Nanobody substitutions against dihydroneopterin aldolase

The target is dihydroneopterin aldolase from Alphaproteobacteria: MRLDNVIENALASASGEDVFIYRLEGVKLDVEIGIHDYERGVKQRVLIDVITLVSKQWCGSDDIGTVVDYDYILHGIKALETRQFDLQETLCGTVLDIALEPAVVSAAQVTTRKVDAYADAAAVGLTRFRRKV

The starting nanobody, numbered sequentially along its chain, is: QVQLQESGGGLVQPGGSLRLSCAASGLISGFRFMSWYRQAPGKERELVATTSNGGDYTQYADSVKGRFTISRDNAKNTVSLQMNSLKPEDTAVYYCNLDLIRRSGTEDYWGQGTQVTVSS

Computed backbone of the complex, before any changes:
């Protein structure tokens, strides 16, 4: 198993602090994407994985108010179903923007996969990583 | 609650320019789409331009590409539309729209609209 960029950045930046790496995996998005005429007005299935690096803020209590809220990430991804995208790069970047919105999220990695693009391939995918400065 | 205030509309000759501005007030946090729509008399409201506060998403209607530019100032919660090479068919009421993504779901806000008239 390989470390991904988010995990490697967490290890490189560690100063003995407890850090959290969260995963939201396999989000199904039906979205209008692509530049060809036959793609206009037609939704395509995209699978989305999001990994976030989060500053420690959990106080050791079993209470939702003490941890990072992930609902808006899922809601933000699902809200993209009403939009049109030309490029997978733009979709992936938009998901990165969503994931990085909370101040406590210091880095994110997003993978998008078009799962119906080719008969002979399981998916055509793109992975982007972004770290806040 | 979020409130939107448009400005910058008016009467202009064909080939002229206008800059619309929309200032958002209230509690605005989180990811959001900021858009301009327009509606001519007797027609459906249509998207003109949209952008996100993250900066990776911007789209234009085909009829305005190359002539209109949407821009944002996240610090002032302002979105603007620079409209160049205006044509009579651009005559419409222009509406500012904000789609705000919150933990509980999305919230959709609209301005009152500003009239743009392109006429000789």
């Amino acid at each position: 198993m390989r470390l991904d960029n988010v995990i490697e950045n967490a290890l490189a930046s560690a100063s003995g602090e407890d850090v959290f790496i969260y995963r939201l995996e396999g989000v199904k998005l039906d979205v209008e994407i692509g530049i060809h005429d036959y793609e206009r007005g037609v939704k395509q299935r995209v699978l989305i994985d999001v990994i976030t690096l989060v500053s420690k803020q959990w106080c050791g209590s079993d209470d939702i108010g003490t941890v990072v809220d992930y609902d808006y990430i899922l809601h933000g991804i699902k809200a993209l179903e009403t939009r049109q995208f030309d490029l997978q790069e733009t979709l992936c970047g938009t998901v990165l923007d969503i994931a990085l919105e909370p101040a406590v999220v210091s880095a994110a990695q997003v993978t998008t996969r078009k799962v119906d693009a080719y008969a002979d391939a399981a998916a055509v995918g793109l992975t982007r990583f972004r770290r806040k400065v | 609650q979020v409130q939107l205030q448009e400005s910058g509309g008016g009467l202009v000759q064909p080939g002229g320019s206008l800059r619309l501005s929309c200032a958002a007030s209230g509690l605005i946090s989180g990811f959001r789409f900021m858009s301009w729509y327009r509606q001519a008399p007797g027609k459906e409201r249509e998207l003109v331009a949209t952008t996100s506060n993250g900066g990776d998403y911007t789209q234009y209607a085909d009829s305005v590409k190359g002539r209109f530019t949407i821009s944002r100032d996240n610090a002032k919660n302002t979105v603007s539309l620079q409209m160049n090479s205006l044509k009579p068919e651009d005559t419409a009421v222009y509406y500012c729209n904000l789609d705000l993504i919150r933990r509980s779901g999305t919230e959709d806000y609209w301005g009152q609209g500003t009239q743009v008239t392109v006429s000789s």

Every structure and outcome here is a computed prediction, and none comes from an experiment.

The first mutant is T50->A in the nanobody's CDR2, where threonine hydrogen bonds to target R83. Predicted affinity is far lower, and the mutant cannot be placed on the target with confidence. Alanine has no hydroxyl, so the loss of that bond is a likely cause. The starting design is kept.

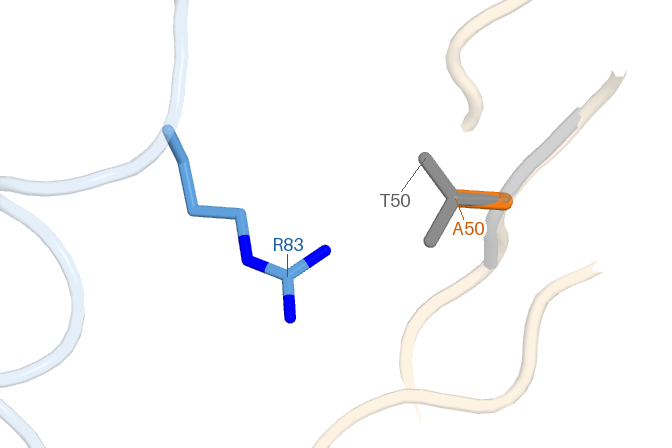
T50->A overlaid on the earlier pose near target R83, with the old side chain in gray, the new one in orange and the target in blue. Only one of the repeated predictions is pictured each time, with dashes for its possible hydrogen bonds; the text follows the consensus of the predictions, so the two can differ.

R102->K changes a CDR3 arginine that only grazes target Y72 and H75. Predicted binding is improved, and this mutant becomes the best design so far. Lysine keeps the positive charge and grazes the same two residues, so the contacts do not explain the gain.

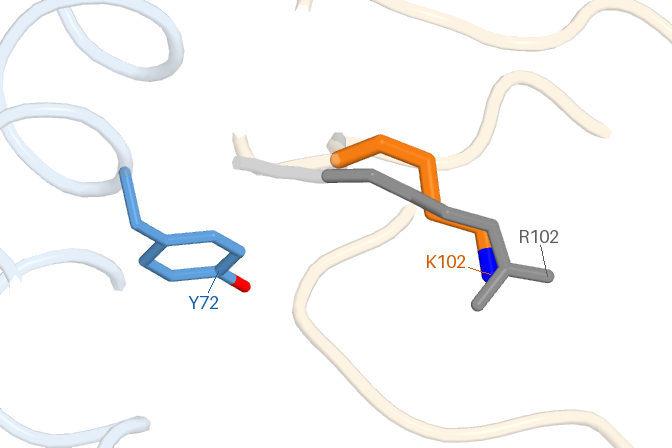
R102->K beside target Y72.

Next is I101->F, at a CDR3 isoleucine that rests against target Y72 and G76. The mutant is inferior by the score and is dropped. The ring reaches target A79, L80 and I98 and stays on G76, but leaves Y72. A compact aliphatic side chain may fit this helical surface better than a larger aromatic one.

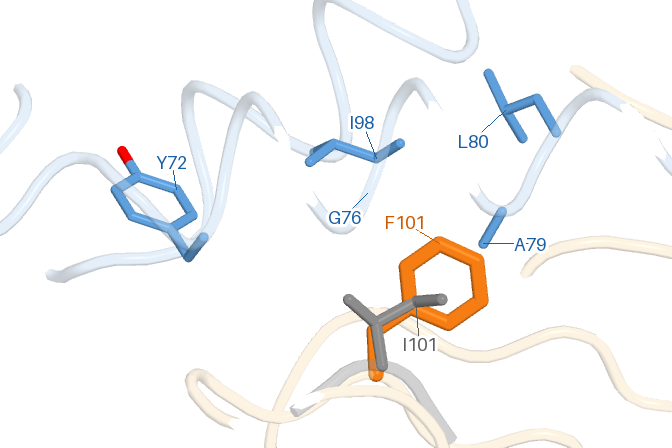
I101->F with target Y72, G76, A79, L80 and I98.

G105->P replaces a CDR3 glycine in faint contact with target H75. Predicted binding is sharply reduced, with no reliable pose, and glycine stays. Proline restricts the backbone and removes its amide hydrogen, which may prevent the loop from taking the shape it needs.

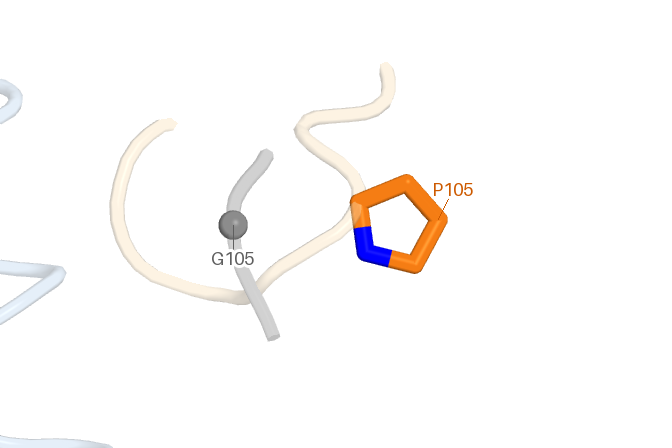
G105->P overlaid on the earlier pose, with no target residue near enough to draw.

D99->I alters the CDR3 aspartate that forms a salt bridge with target R83. Predicted binding is essentially unchanged, and the substitution is not kept. Isoleucine only brushes R83. Elsewhere, binder G55 and K102 gain backbone hydrogen bonds to target D97 and H75, and binder F33 takes over from F31 against target T94. Binder D56 also no longer sits close to the like charge of D97. The salt bridge appears dispensable, perhaps because these shifts compensate.

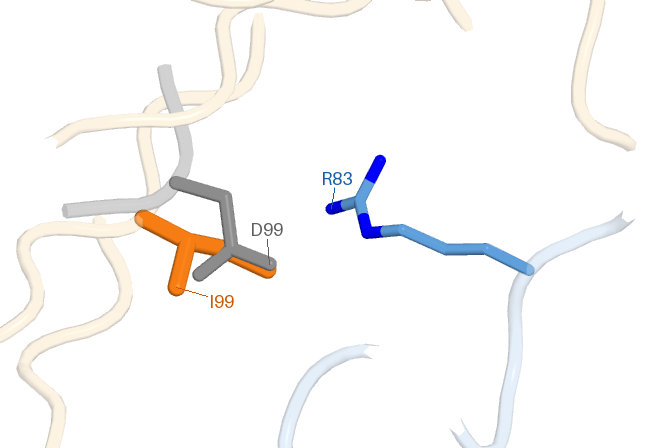
D99->I next to target R83.

In CDR2, G54->R changes a glycine that lightly touches target D97. Predicted affinity is much lower, no convincing pose emerges, and the mutant is discarded. Although arginine could in principle pair with D97, there is probably too little room for it against the target helix.

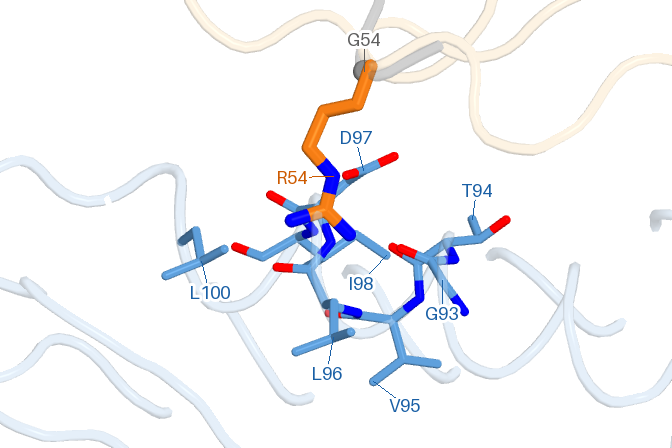
G54->R overlaid on the earlier pose, among target G93, T94, V95, L96, D97, I98 and L100.

F33->E replaces a CDR1 phenylalanine that lies against target L80 and R83. This mutant is far inferior by the score and has no dependable pose, so F33 remains. Glutamate complements the charge of R83, but it likely cannot replace a ring that covers both the leucine and the arginine.

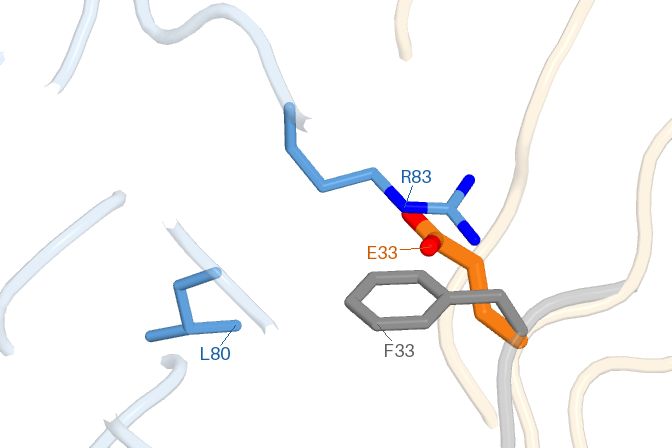
F33->E overlaid on the earlier pose, with target L80 and R83.

The substitution R103->K is in CDR3, where arginine packs against target D69, forms a salt bridge with it and makes a backbone hydrogen bond to target H75. Predicted affinity is about the same, and arginine is retained. Lysine loses the salt bridge but preserves the packing and the backbone bond, while binder F31 gains contact with target E101. A long, positively charged side chain may be enough here.

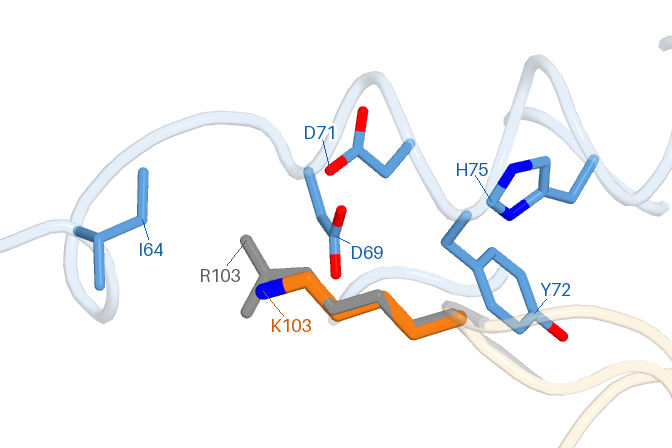
R103->K with target I64, D69, D71, Y72 and H75.

G30->K adds a side chain to a CDR1 glycine that skims target Y72 and E101. Predicted binding is reduced, and the mutant is set aside. The nanobody adopts a different pose, in which lysine has no consistent contact with the target, even the acidic E101.

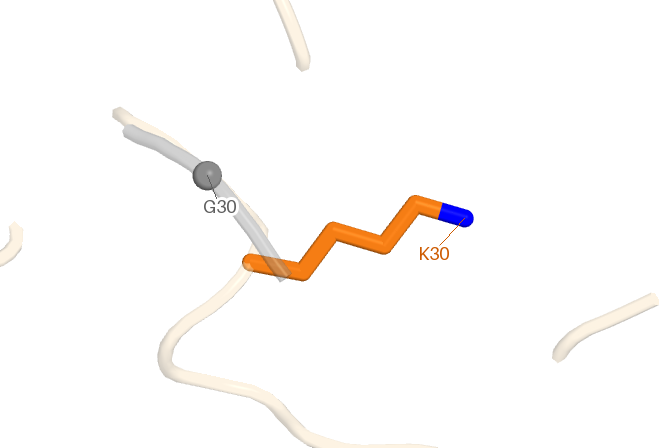
G30->K with the old binder overlaid on the new pose and no target residue near enough to draw.

G30->E puts the opposite charge at the same glycine, near target Y72 and E101. Predicted affinity is far lower, so G30 stays. Again the pose changes and the new side chain finds no lasting partner. Since both charges do harm, the position probably needs glycine's small size or backbone freedom. Repulsion from E101 may add to the cost of glutamate.

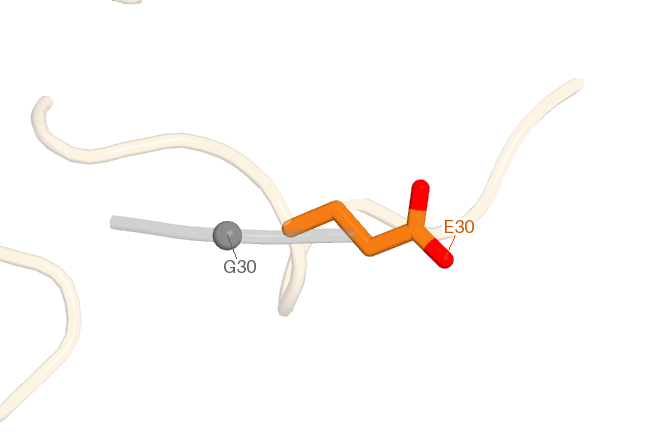
G30->E with the old binder overlaid on the new pose and no target residue near enough to draw.

D99->M returns to the aspartate paired with target R83. The mutant is superior by the score and becomes the best design so far, carrying R102->K with it. Methionine lightly touches target A79 and R83, and binder R103 now packs against target D71. Binder G55 gains a backbone hydrogen bond to target D97, and binder D56 loses its close approach to that residue. Those last two changes also accompany isoleucine, which gives no gain, so they are not a sufficient explanation. Methionine's flexible chain may settle here more easily than a branched one.

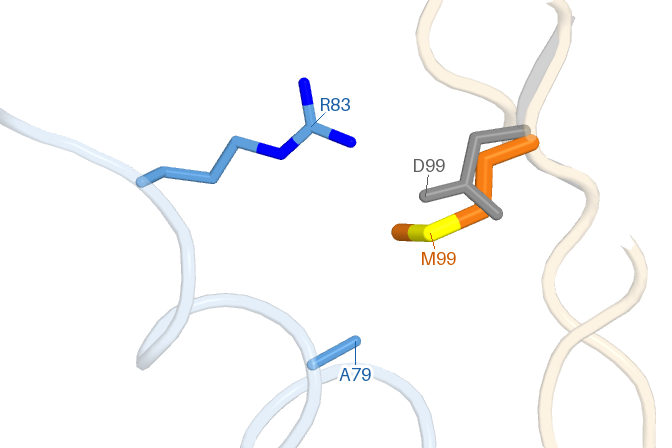
D99->M with target A79 and R83.

D56->G removes a CDR2 side chain that now only grazes target T90. Predicted binding is effectively unchanged, and the substitution is not adopted. Glycine brushes target T90 and D97. Binder K102 gains a backbone hydrogen bond to target H75, and binder R103 bonds to the backbone of target V67. In exchange, binder F31 and G55 lose their backbone bonds to target Y72 and D97, and binder I101 leaves Y72. The aspartate seems to contribute little.

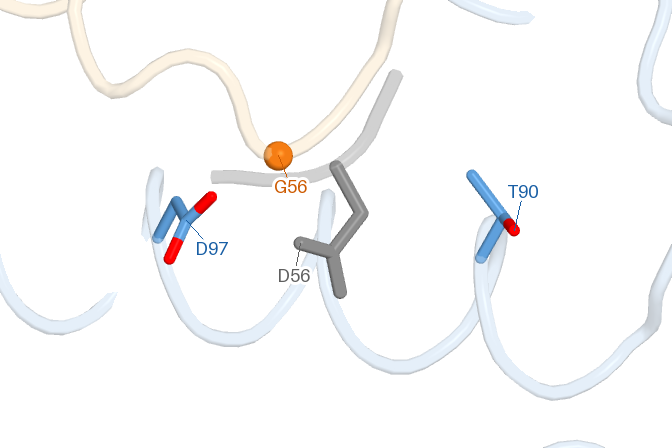
D56->G with target T90 and D97.

F31->W enlarges a CDR1 ring that packs against target T94, D97, I98 and E101, at a residue that also makes a backbone hydrogen bond to target Y72. Predicted affinity is lower, and phenylalanine is kept. Tryptophan holds most of these contacts but loses T94, and binder G55 loses its backbone bond to D97. The bulkier ring may nudge the neighboring CDR2 off the helix.

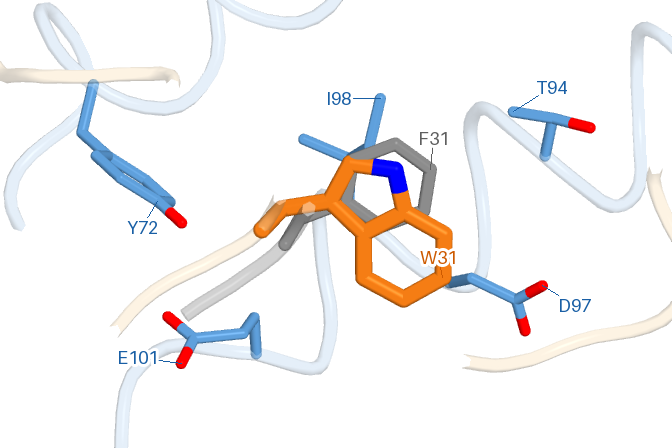
F31->W with target Y72, T94, D97, I98 and E101.

D56->E lengthens the CDR2 aspartate that brushes target T90. By the score the mutant is about level with the best design so far, which stays in place. Glutamate packs against target G93 and D97 and forms salt bridges with target R128 and R130. However, it also brings its negative charge close to D97, binder G55 loses its bond to that residue, and binder R103 stops packing against target D71. The gains and losses plausibly cancel.

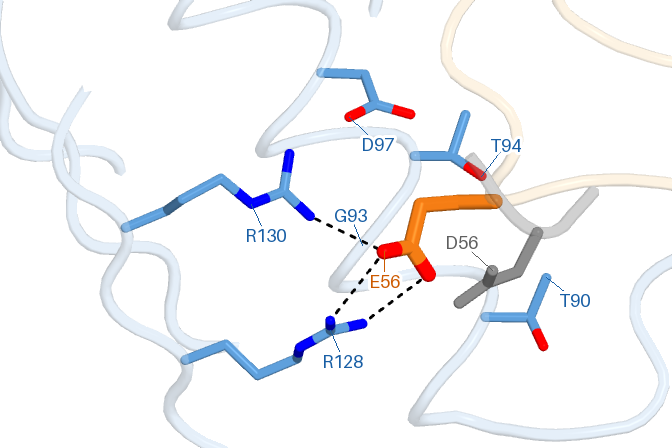
D56->E with target T90, G93, T94, D97, R128 and R130.

F31->R puts a positive charge in place of the ring that covers target T94, D97, I98 and E101, at the residue bonded through its backbone to target Y72. Predicted binding is greatly reduced, with no trustworthy pose, and the mutant is dropped. Despite the two acidic neighbors, this patch appears to need a hydrophobic group, and the tryptophan result suggests that its size matters too.

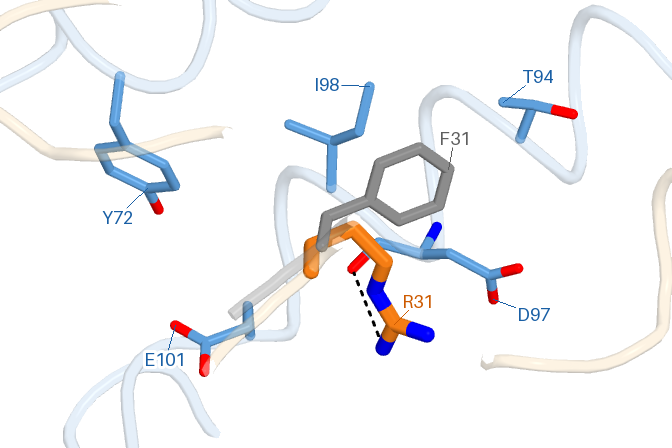
F31->R overlaid on the earlier pose, with target Y72, T94, D97, I98 and E101.

T50->F places a ring at the CDR2 threonine that hydrogen bonds to target R83. Predicted affinity is much lower, and threonine stays. The new ring packs against R83 without the hydrogen bond, while binder F33 loses its own contact with R83. Binder F31 and I101 also lose their contacts with target Y72, though I101 gains one with H75. Both a smaller and a larger nonpolar residue do poorly, which points to the hydroxyl as the important feature.

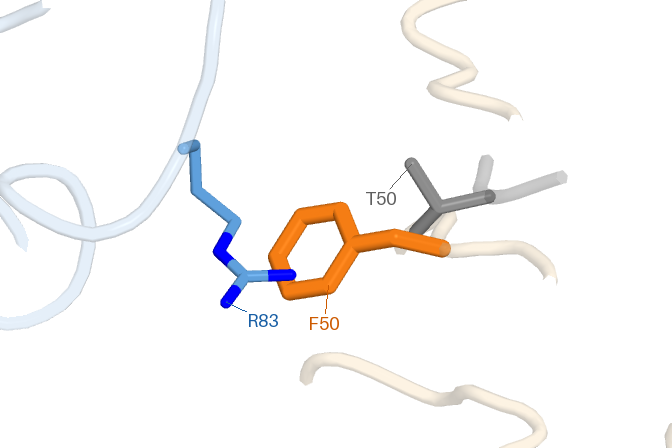
T50->F next to target R83.

The best design overall is D99->M/R102->K. It is far superior to the start by the score, and its predicted interface is of moderate confidence. Its sequence is: QVQLQESGGGLVQPGGSLRLSCAASGLISGFRFMSWYRQAPGKERELVATTSNGGDYTQYADSVKGRFTISRDNAKNTVSLQMNSLKPEDTAVYYCNLMLIKRSGTEDYWGQGTQVTVSS

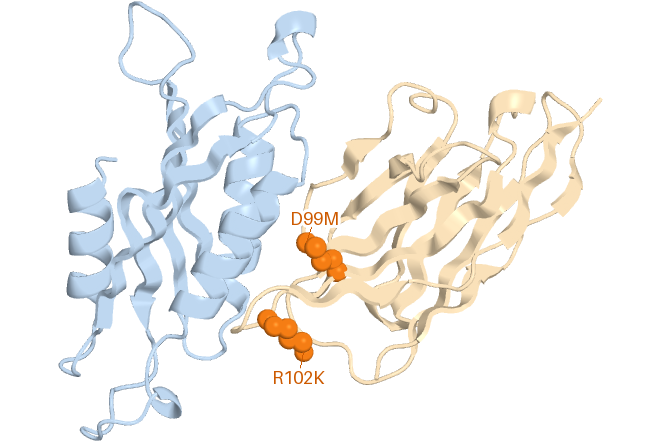
The final complex, with the target in pale blue, the nanobody in pale orange and the substituted side chains M99 and K102 as orange spheres.

Against this target, the predictions favor phenylalanine at binder position 31, covering target T94, D97, I98 and E101, and at position 33, covering target L80 and R83. They also favor the small hydroxyl side chain of binder T50 as a hydrogen bond partner for R83. Binder Y57 packs against target R83, F85 and T90 and bonds to the backbone of Q84, although no mutant tests it.

In CDR3, the predictions favor isoleucine over phenylalanine at 101, against target Y72 and G76. Arginine at 103 pairs with target D69 and D71, and lysine scores similarly where it is tried. Methionine at 99 and lysine at 102 each raise predicted affinity despite making only light contact. Position 56 in CDR2 accepts glycine, aspartate or glutamate.

The changes to avoid are long charged side chains at binder G30 and G54, proline at G105, extra bulk at 31 and 101, and loss of the hydroxyl at 50. Trading either CDR1 ring for a charge is also strongly disfavored, even with an opposite charge nearby on the target. In these models, a close fit appears to count for more than additional salt bridges.